Designing a minibinder against a Nocardioidaceae chitinase

A tyrosine near the end of the chain stands out in this site, a lone aromatic ring among strands and loops. The target is a chitinase from Nocardioidaceae, or possibly one domain of it, and the binder is a helical protein of 72 residues. Nothing here comes from measurement; every structure and every effect is predicted.

Target sequence: MIKFNKIAAAAAFVAAATVTGPALASQDIPWTWNSGDHDAQANFKAYGEVYHGKGYEPDSYVDWTGPSGSGRWNLGKSGNLQSLNFSWAEGKTVSLNVCQQHNLYPDDCSGKKYGVS

Starting binder: SPSPGDIPIAQAREFVQDFKQNLDDGNMVNVAKIILANLQQQKKRKEAEGSDEVDDIAKLIDQLQKGLAAAA

A model of the two together, with the target as the first chain:
């Protein structure tokens, strides 16, 4: 035998703080060629915060940026899949620019491509 | 004052410059939407703090909104 008061305590909740925005999303950088010459290619996978790269010509490289800094990752010409792993917080901007260096010409680059870790 | 979730203003500025040259890139459009939402949250918090960065953030928000409208 249970008596209910006519007015149950309403769960007054100010669950009003809605979080909106990009912190809920990550974004890979798809496989990207340095140019139509196809000297090198690279990507970024947000799961695992890993860059992948393949270089097919000498002096192929990836310039990368992320939450911890930036750097140049030399790929070389092996054609083998290589990985550069990080441990980054989610929801941060990352980038890559995959290039091949030429002695007498500007580097042959994709331009900076962006993702979110 | 910075928050762990904030995209640095300098990074956002660099992205906006590249986005203007890549409006037809769907991946860049997706990243632009993410950065826009982050900057809007950052601006709101920094307004409450009285930060002098609010005007710079507002300009970047405007540029992103215009770029996204042009890409649509």
């Amino acid at each position: 035998m249970i008596k209910f008061n006519k007015i149950a305590a309403a769960a007054a909740f100010v669950a009003a703080a809605t979080v909106t925005g990009p912190a809920l999303a990550s974004q890979d950088i798809p496989w990207t060629w340095n140019s139509g010459d196809h000297d090198a290619q690279a990507n970024f996978k947000a799961y695992g915060e890993v860059y992948h790269g393949k270089g097919y010509e000498p002096d192929s490289y990836v310039d990368w940026t992320g939450p911890s800094g930036s750097g140049r990752w030399n790929l070389g010409k092996s054609g083998n899949l290589q990985s550069l792993n990080f441990s980054w917080a989610e929801g941060k901007t990352v980038s890559l620019n995959v290039c091949q260096q030429h002695n007498l010409y500007p580097d042959d680059c994709s331009g900076k491509k962006y993702g979110v870790s | 004052s910075p928050s762990p979730g904030d995209i640095p203003i300098a990074q956002a500025r660099e992205f906006v410059q590249d986005f203007k040259q890549n409006l037809d890139d769907g991946n860049m459009v997706n990243v632009a939407k993410i950065i826009l939402a982050n900057l809007q949250q950052q601006k709101k918090r920094k307004e409450a703090e009285g930060s002098d960065e609010v005007d710079d953030i507002a300009k970047l928000i405007d540029q992103l909104q215009k770029g996204l409208a042009a890409a649509a």

Each design makes a change to the binder and is compared with the current lead, the best design so far. At first that is the starting binder, which has no reliable predicted position on the target.

1. Q: Is the interaction with the target likely to be reinforced by Asn38Leu? A: No, it is likely left much as is. This change in helix 2 trades a polar amide for a hydrophobic group of similar size. Neither version settles on the target, and the starting binder stays the current lead.

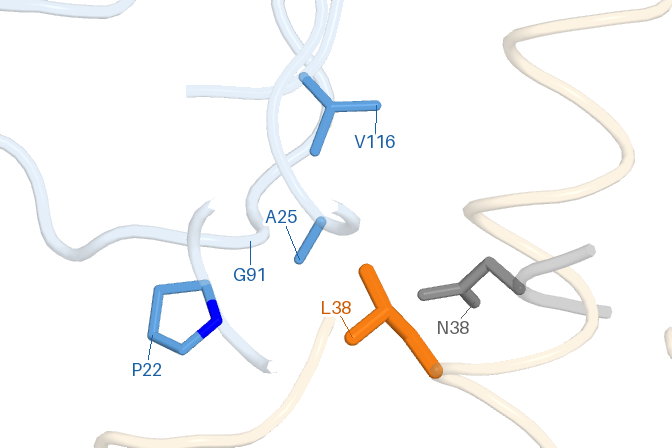
Asn38Leu with target Pro22, Ala25, Gly91 and Val116; close-ups show the old side chain in gray, the new one in orange and target residues in blue. In every panel, a dashed line is a polar contact in that particular model; the description keeps to bonds found in a majority of the models.

2. Q: Does the Asn27Phe variant gain or lose predicted affinity? A: It loses affinity. Helix 2 receives an aromatic ring in place of a hydrogen-bonding amide, but the binder's position remains uncertain, so no contact explains the loss.

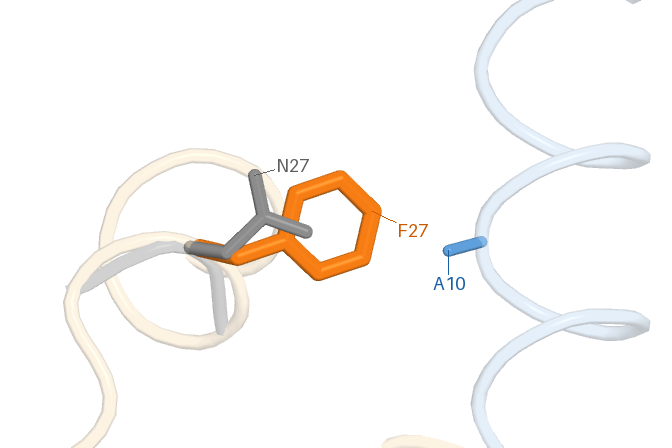
Asn27Phe with target Ala10, the old binder laid onto the new pose.

3. Q: What would you expect Asp18Ile to do to the strength of binding, if anything? A: Probably weaken it. Helix 1 gives up a negative charge for a branched hydrocarbon. Perhaps the polar group is useful, but neither version docks clearly enough to tell.

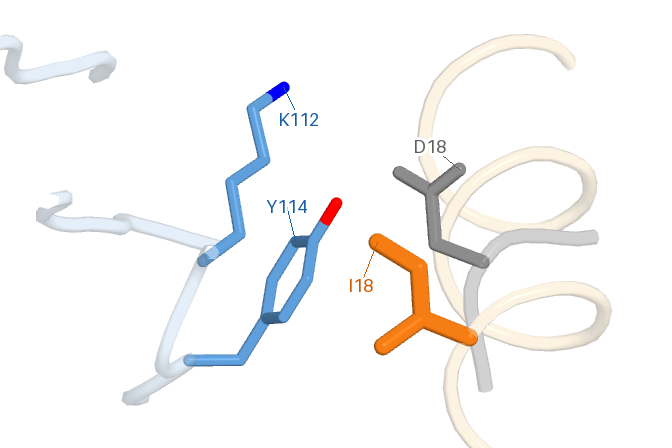
Asp18Ile with target Lys112 and Tyr114.

4. Q: Is Glu14Trp likely to reinforce the interaction? A: No, it likely undermines it. A flexible acid in helix 1 becomes a bulky ring system. With no dependable placement, the lost charge and the added bulk are both possible causes.

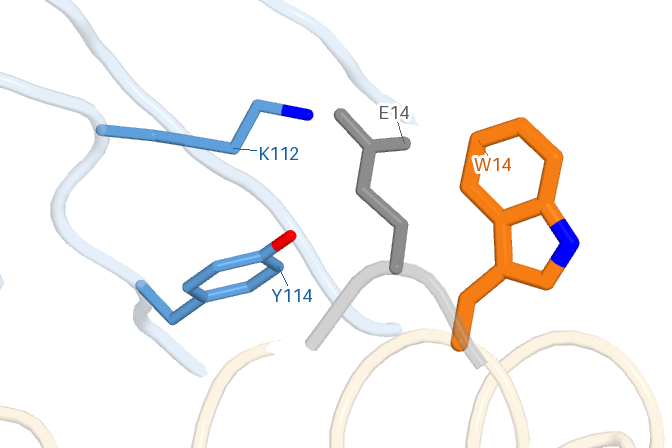
Glu14Trp with target Lys112 and Tyr114.

5. Q: Is Phe15Trp predicted to gain or lose affinity? A: It is predicted to lose affinity. This helix 1 position stays aromatic but grows larger, and the binder still finds no definite seat.

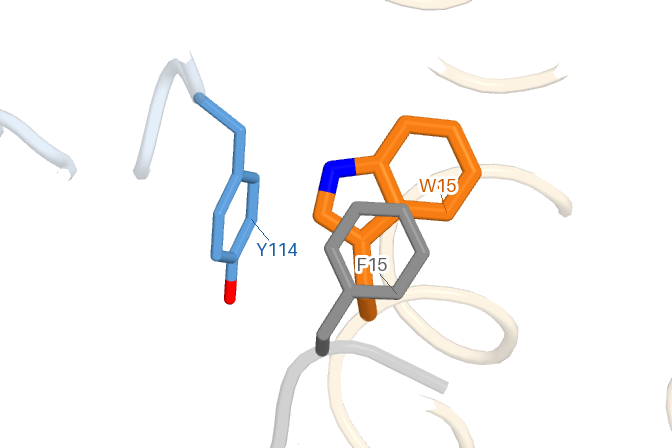
Phe15Trp with target Tyr114.

6. Q: What would you expect from Asn27His? A: Probably weaker binding. Histidine keeps hydrogen-bonding ability in helix 2 and adds a flat ring, but there are no trustworthy contacts to interpret before or after.

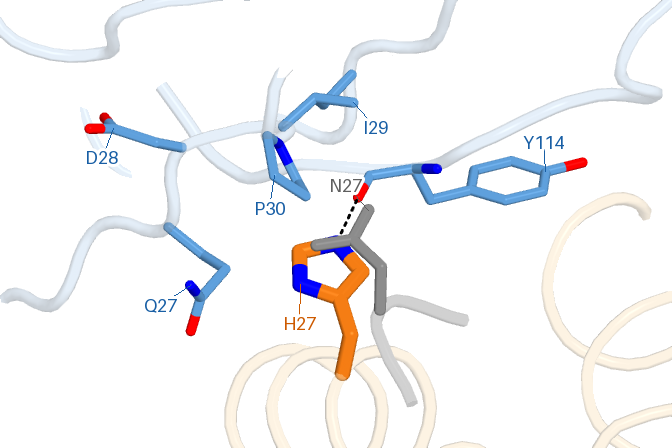
Asn27His with target Gln27, Asp28, Pro30 and Tyr114.

7. Q: Is the interaction likely to be reinforced by Phe15His? A: No, likely undermined. A smaller, more polar ring in helix 1 fares poorly, as the larger tryptophan does. Hydrophobic character may matter, though the unsettled complex leaves that a guess.

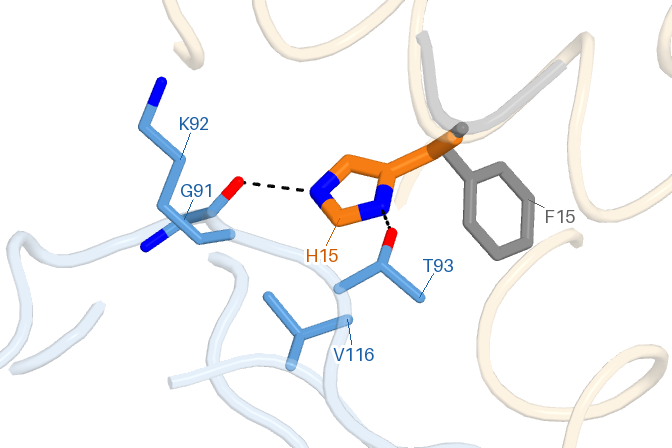
Phe15His with target Gly91, Lys92, Thr93 and Val116, the old binder laid onto the new pose.

8. Q: Does Asn27Asp gain or lose affinity in the prediction? A: It loses affinity. The helix 2 side chain keeps its shape and takes on a negative charge. Docking stays ambiguous, so no particular repulsion can be blamed.

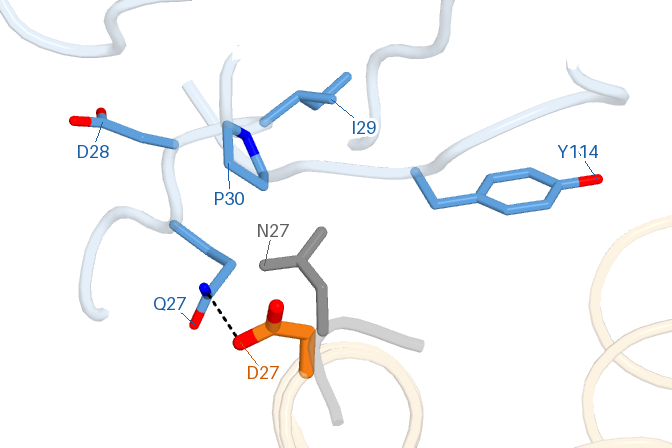
Asn27Asp with target Gln27, Asp28, Pro30 and Tyr114.

9. Q: What would you expect Asn27Tyr to do to binding? A: Probably next to nothing. Tyrosine differs from phenylalanine only by a hydroxyl, yet avoids its predicted penalty at this helix 2 position. Without a settled complex, the difference goes unexplained.

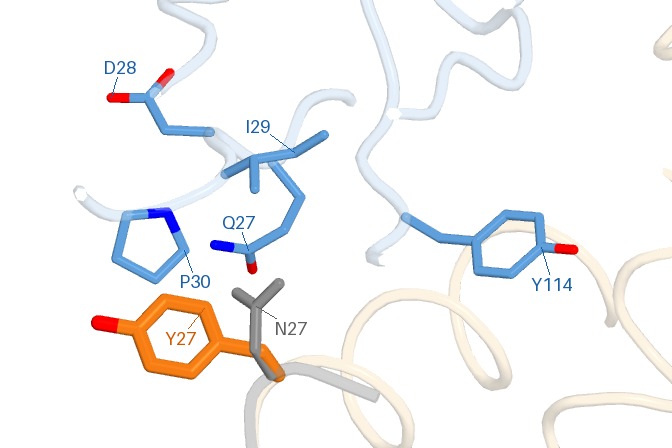
Asn27Tyr with target Gln27, Asp28, Pro30 and Tyr114.

10. Q: Is Gln65Glu likely to reinforce the interaction? A: No, it likely leaves it about the same. A negative charge in helix 3 does not give the binder a defined position, and the starting sequence remains the current lead.

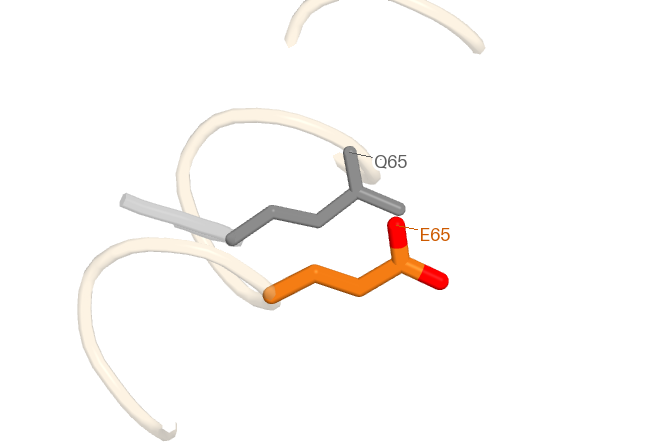
Gln65Glu, with no target residue close enough to be drawn.

11. Q: Does the Pro8Gln variant gain or lose predicted affinity? A: It gains affinity. The binder now takes up a defined position, with Gln8 of helix 1 resting against target Lys92. Proline restricts the backbone and lacks a backbone NH, whereas glutamine suits a helix and reaches farther, so the gain may come from helix shape, the new contact or both. This design becomes the current lead.

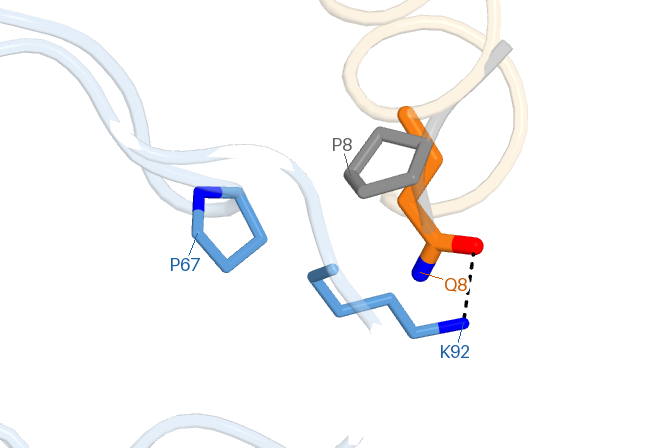
Pro8Gln with target Pro67 and Lys92, the old binder laid onto the new pose.

12. Q: With Gln8 in place, what would you expect Asn27His to do? A: Probably strengthen binding a great deal. In helix 2, the binder's Asn27 only grazes the target's Gln27 and Tyr114. Histidine lies against that glutamine and forms a hydrogen bond to the backbone of Tyr114, its ring apparently supplying both a flat surface and a well-placed nitrogen. The same change is unfavorable in design 6, which suggests that it pays only once the binder is seated. The current lead now carries Pro8Gln+Asn27His.

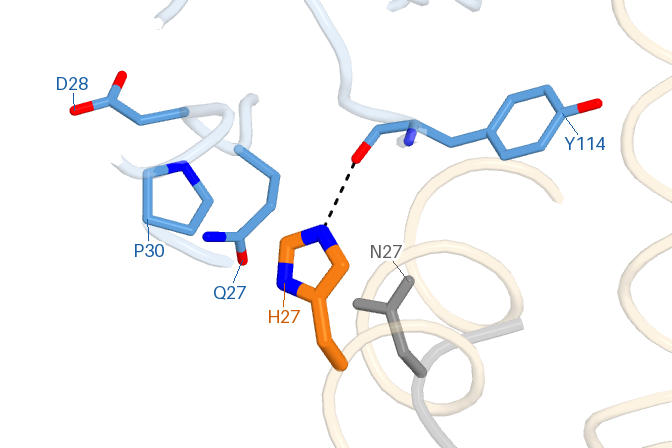
Asn27His with target Gln27, Asp28, Pro30 and Tyr114.

13. Q: Is the interaction likely to be reinforced by Asn30Gln? A: No, likely undermined. Both amides merely brush target Gln27 from helix 2. The extra length buys no new contact, and the contacts do not account for the decline.

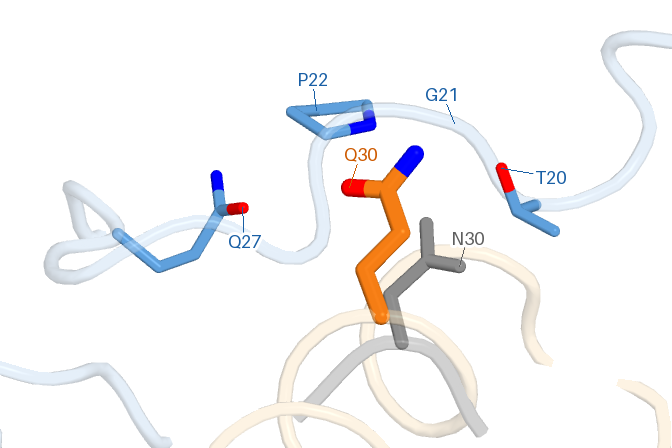
Asn30Gln with target Thr20, Gly21, Pro22 and Gln27.

14. Q: Is Ala12Gly predicted to gain or lose affinity? A: It is predicted to lose a great deal. Ala12 in helix 1 has only a faint contact with target Thr93, and glycine has no lasting contact at all. The whole binder shifts, and its Gln8 gains packing and hydrogen bonds with Thr93. Meanwhile, binder Glu14, Ile35 and Asn38 lose their packing against target Lys112, Val116 and Gly91, respectively. Glycine may loosen the helix, which would explain how one methyl group affects so much of the interface.

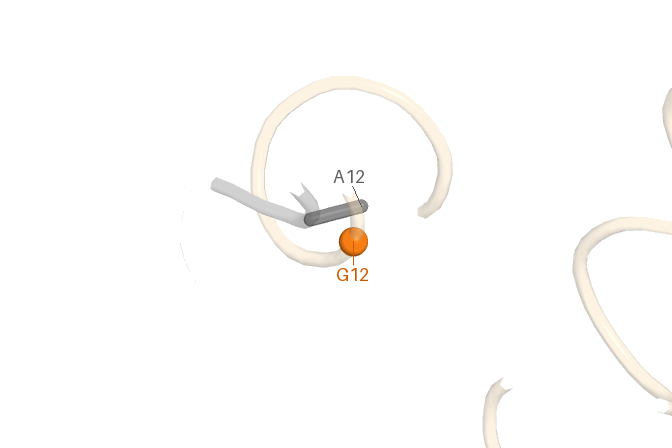
Ala12Gly, the old binder laid onto the new pose, with no target residue close enough to be drawn.

15. Q: What would you expect Gln11Asp to do to the strength of binding? A: Probably weaken it severely. From helix 1, Gln11 makes a hydrogen bond to target Thr65 and leans on target Thr93. With aspartate, the binder no longer docks reliably. A shorter, charged side chain may be unable to serve both of these neutral strand residues.

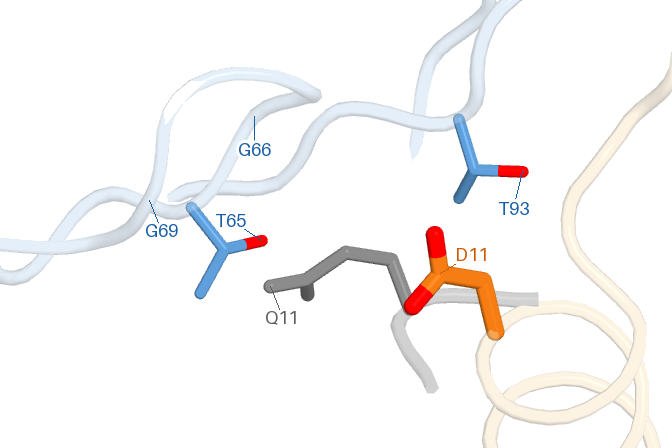
Gln11Asp with target Thr65, Gly66, Gly69 and Thr93.

16. Q: Is Asn38Asp likely to reinforce the interaction? A: Yes, likely reinforced. Asn38 in helix 2 rests on target Gly91 and forms a hydrogen bond to its backbone. Aspartate gives up that bond but keeps the packing, and adds both packing and a salt bridge with target Lys92. Binder Val31 also gains contact with target Val116. Pairing with the lysine's positive charge is a plausible source of the gain, since neutral leucine makes little difference here, though in an undocked binder. The current lead becomes Pro8Gln+Asn27His+Asn38Asp.

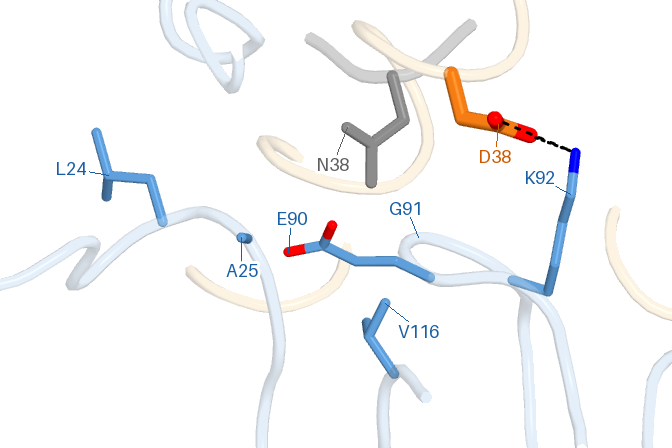
Asn38Asp with target Glu90, Gly91, Lys92 and Val116.

17. Q: Does the Phe15Met variant gain or lose predicted affinity? A: Neither; affinity is essentially unchanged. Phe15 in helix 1 sits against target Tyr114. Methionine keeps that contact and also reaches target Thr93, while binder Asn30 gains a hydrogen bond to target Gln27. A flexible hydrophobic chain can apparently stand in for the ring, but the added contacts bring no clear benefit, so Phe15 stays.

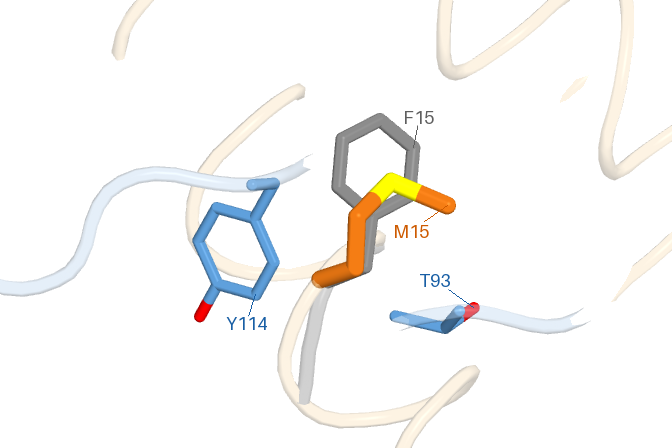
Phe15Met with target Thr93 and Tyr114, the old binder laid onto the new pose.

18. Q: What would you expect Ala37Glu to do, if anything? A: Probably little to binding. Ala37 in helix 2 has no consistent partner, and glutamate just skims target Leu24, which offers no charge to pair with. The current lead keeps its alanine.

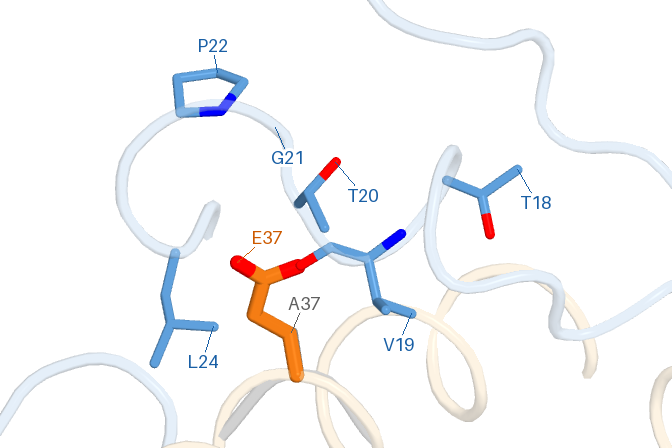
Ala37Glu with target Thr20, Gly21, Pro22 and Leu24, the old binder laid onto the new pose.

19. Q: Is the interaction likely to be reinforced by Glu14Asp? A: No, likely badly undermined. Glu14 in helix 1 lies along target Lys112 and forms a salt bridge with it. Aspartate keeps the charge but is one carbon shorter, and the binder loses its defined position. Together with the poor showing of tryptophan, this suggests that the position needs an acid with enough reach, though aspartate's weaker helix preference may contribute.

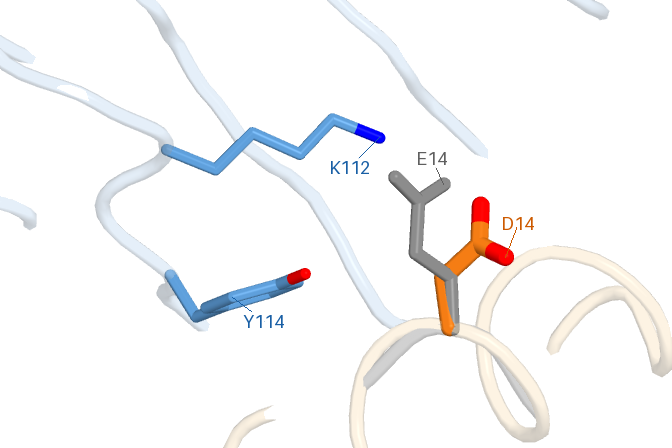
Glu14Asp with target Lys112 and Tyr114, the variant laid onto the earlier design's pose.

The best design overall is Pro8Gln+Asn27His+Asn38Asp. It has a confidently modelled interface and is predicted to bind far better than the starting binder.

Final binder: SPSPGDIQIAQAREFVQDFKQNLDDGHMVNVAKIILADLQQQKKRKEAEGSDEVDDIAKLIDQLQKGLAAAA

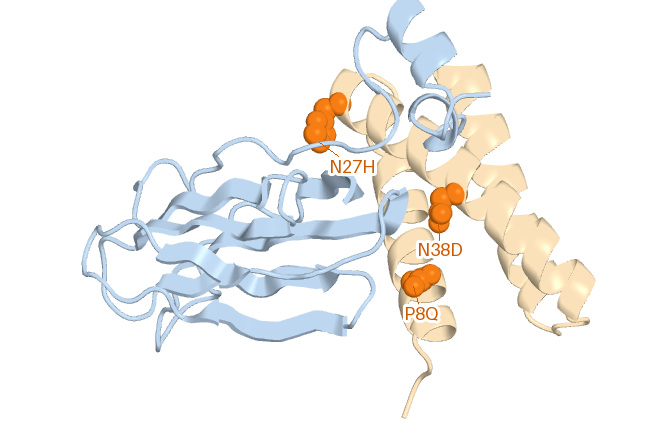
The whole final complex, with the target in pale blue, the binder in pale orange and the side chains that differ from the start as orange spheres.

What does this target want? The predictions favor a binder whose first two helices cover the strands bearing target Thr93, Tyr114 and Val116. Around Tyr114, they favor histidine at binder position 27 to bond with the backbone, and phenylalanine or methionine at 15 to pack against it. Binder Met28 also touches this tyrosine, and binder Asp18 forms a hydrogen bond with it. Hydrophobic binder residues Val31, Ile34 and Ile35 cover target Val116 and its surroundings, although no design tests replacements for them.

At the edges, the predictions favor an acid for each target lysine: the longer glutamate at binder position 14 for Lys112, and aspartate at 38 for Lys92. They also favor glutamine at binder position 8, against target Pro67 and Lys92, and at 11, against target Thr93, with alanine kept at 12.

Above all, they argue against glycine at binder position 12 and aspartate at 11 or 14, and also against proline at 8 and glutamine at 30. Tryptophan at 14 or 15, histidine at 15, isoleucine at 18, and phenylalanine or aspartate at 27 look unfavorable too. Those verdicts come from an undocked binder, however, and His27 shows that such a prediction can reverse once the binder is seated.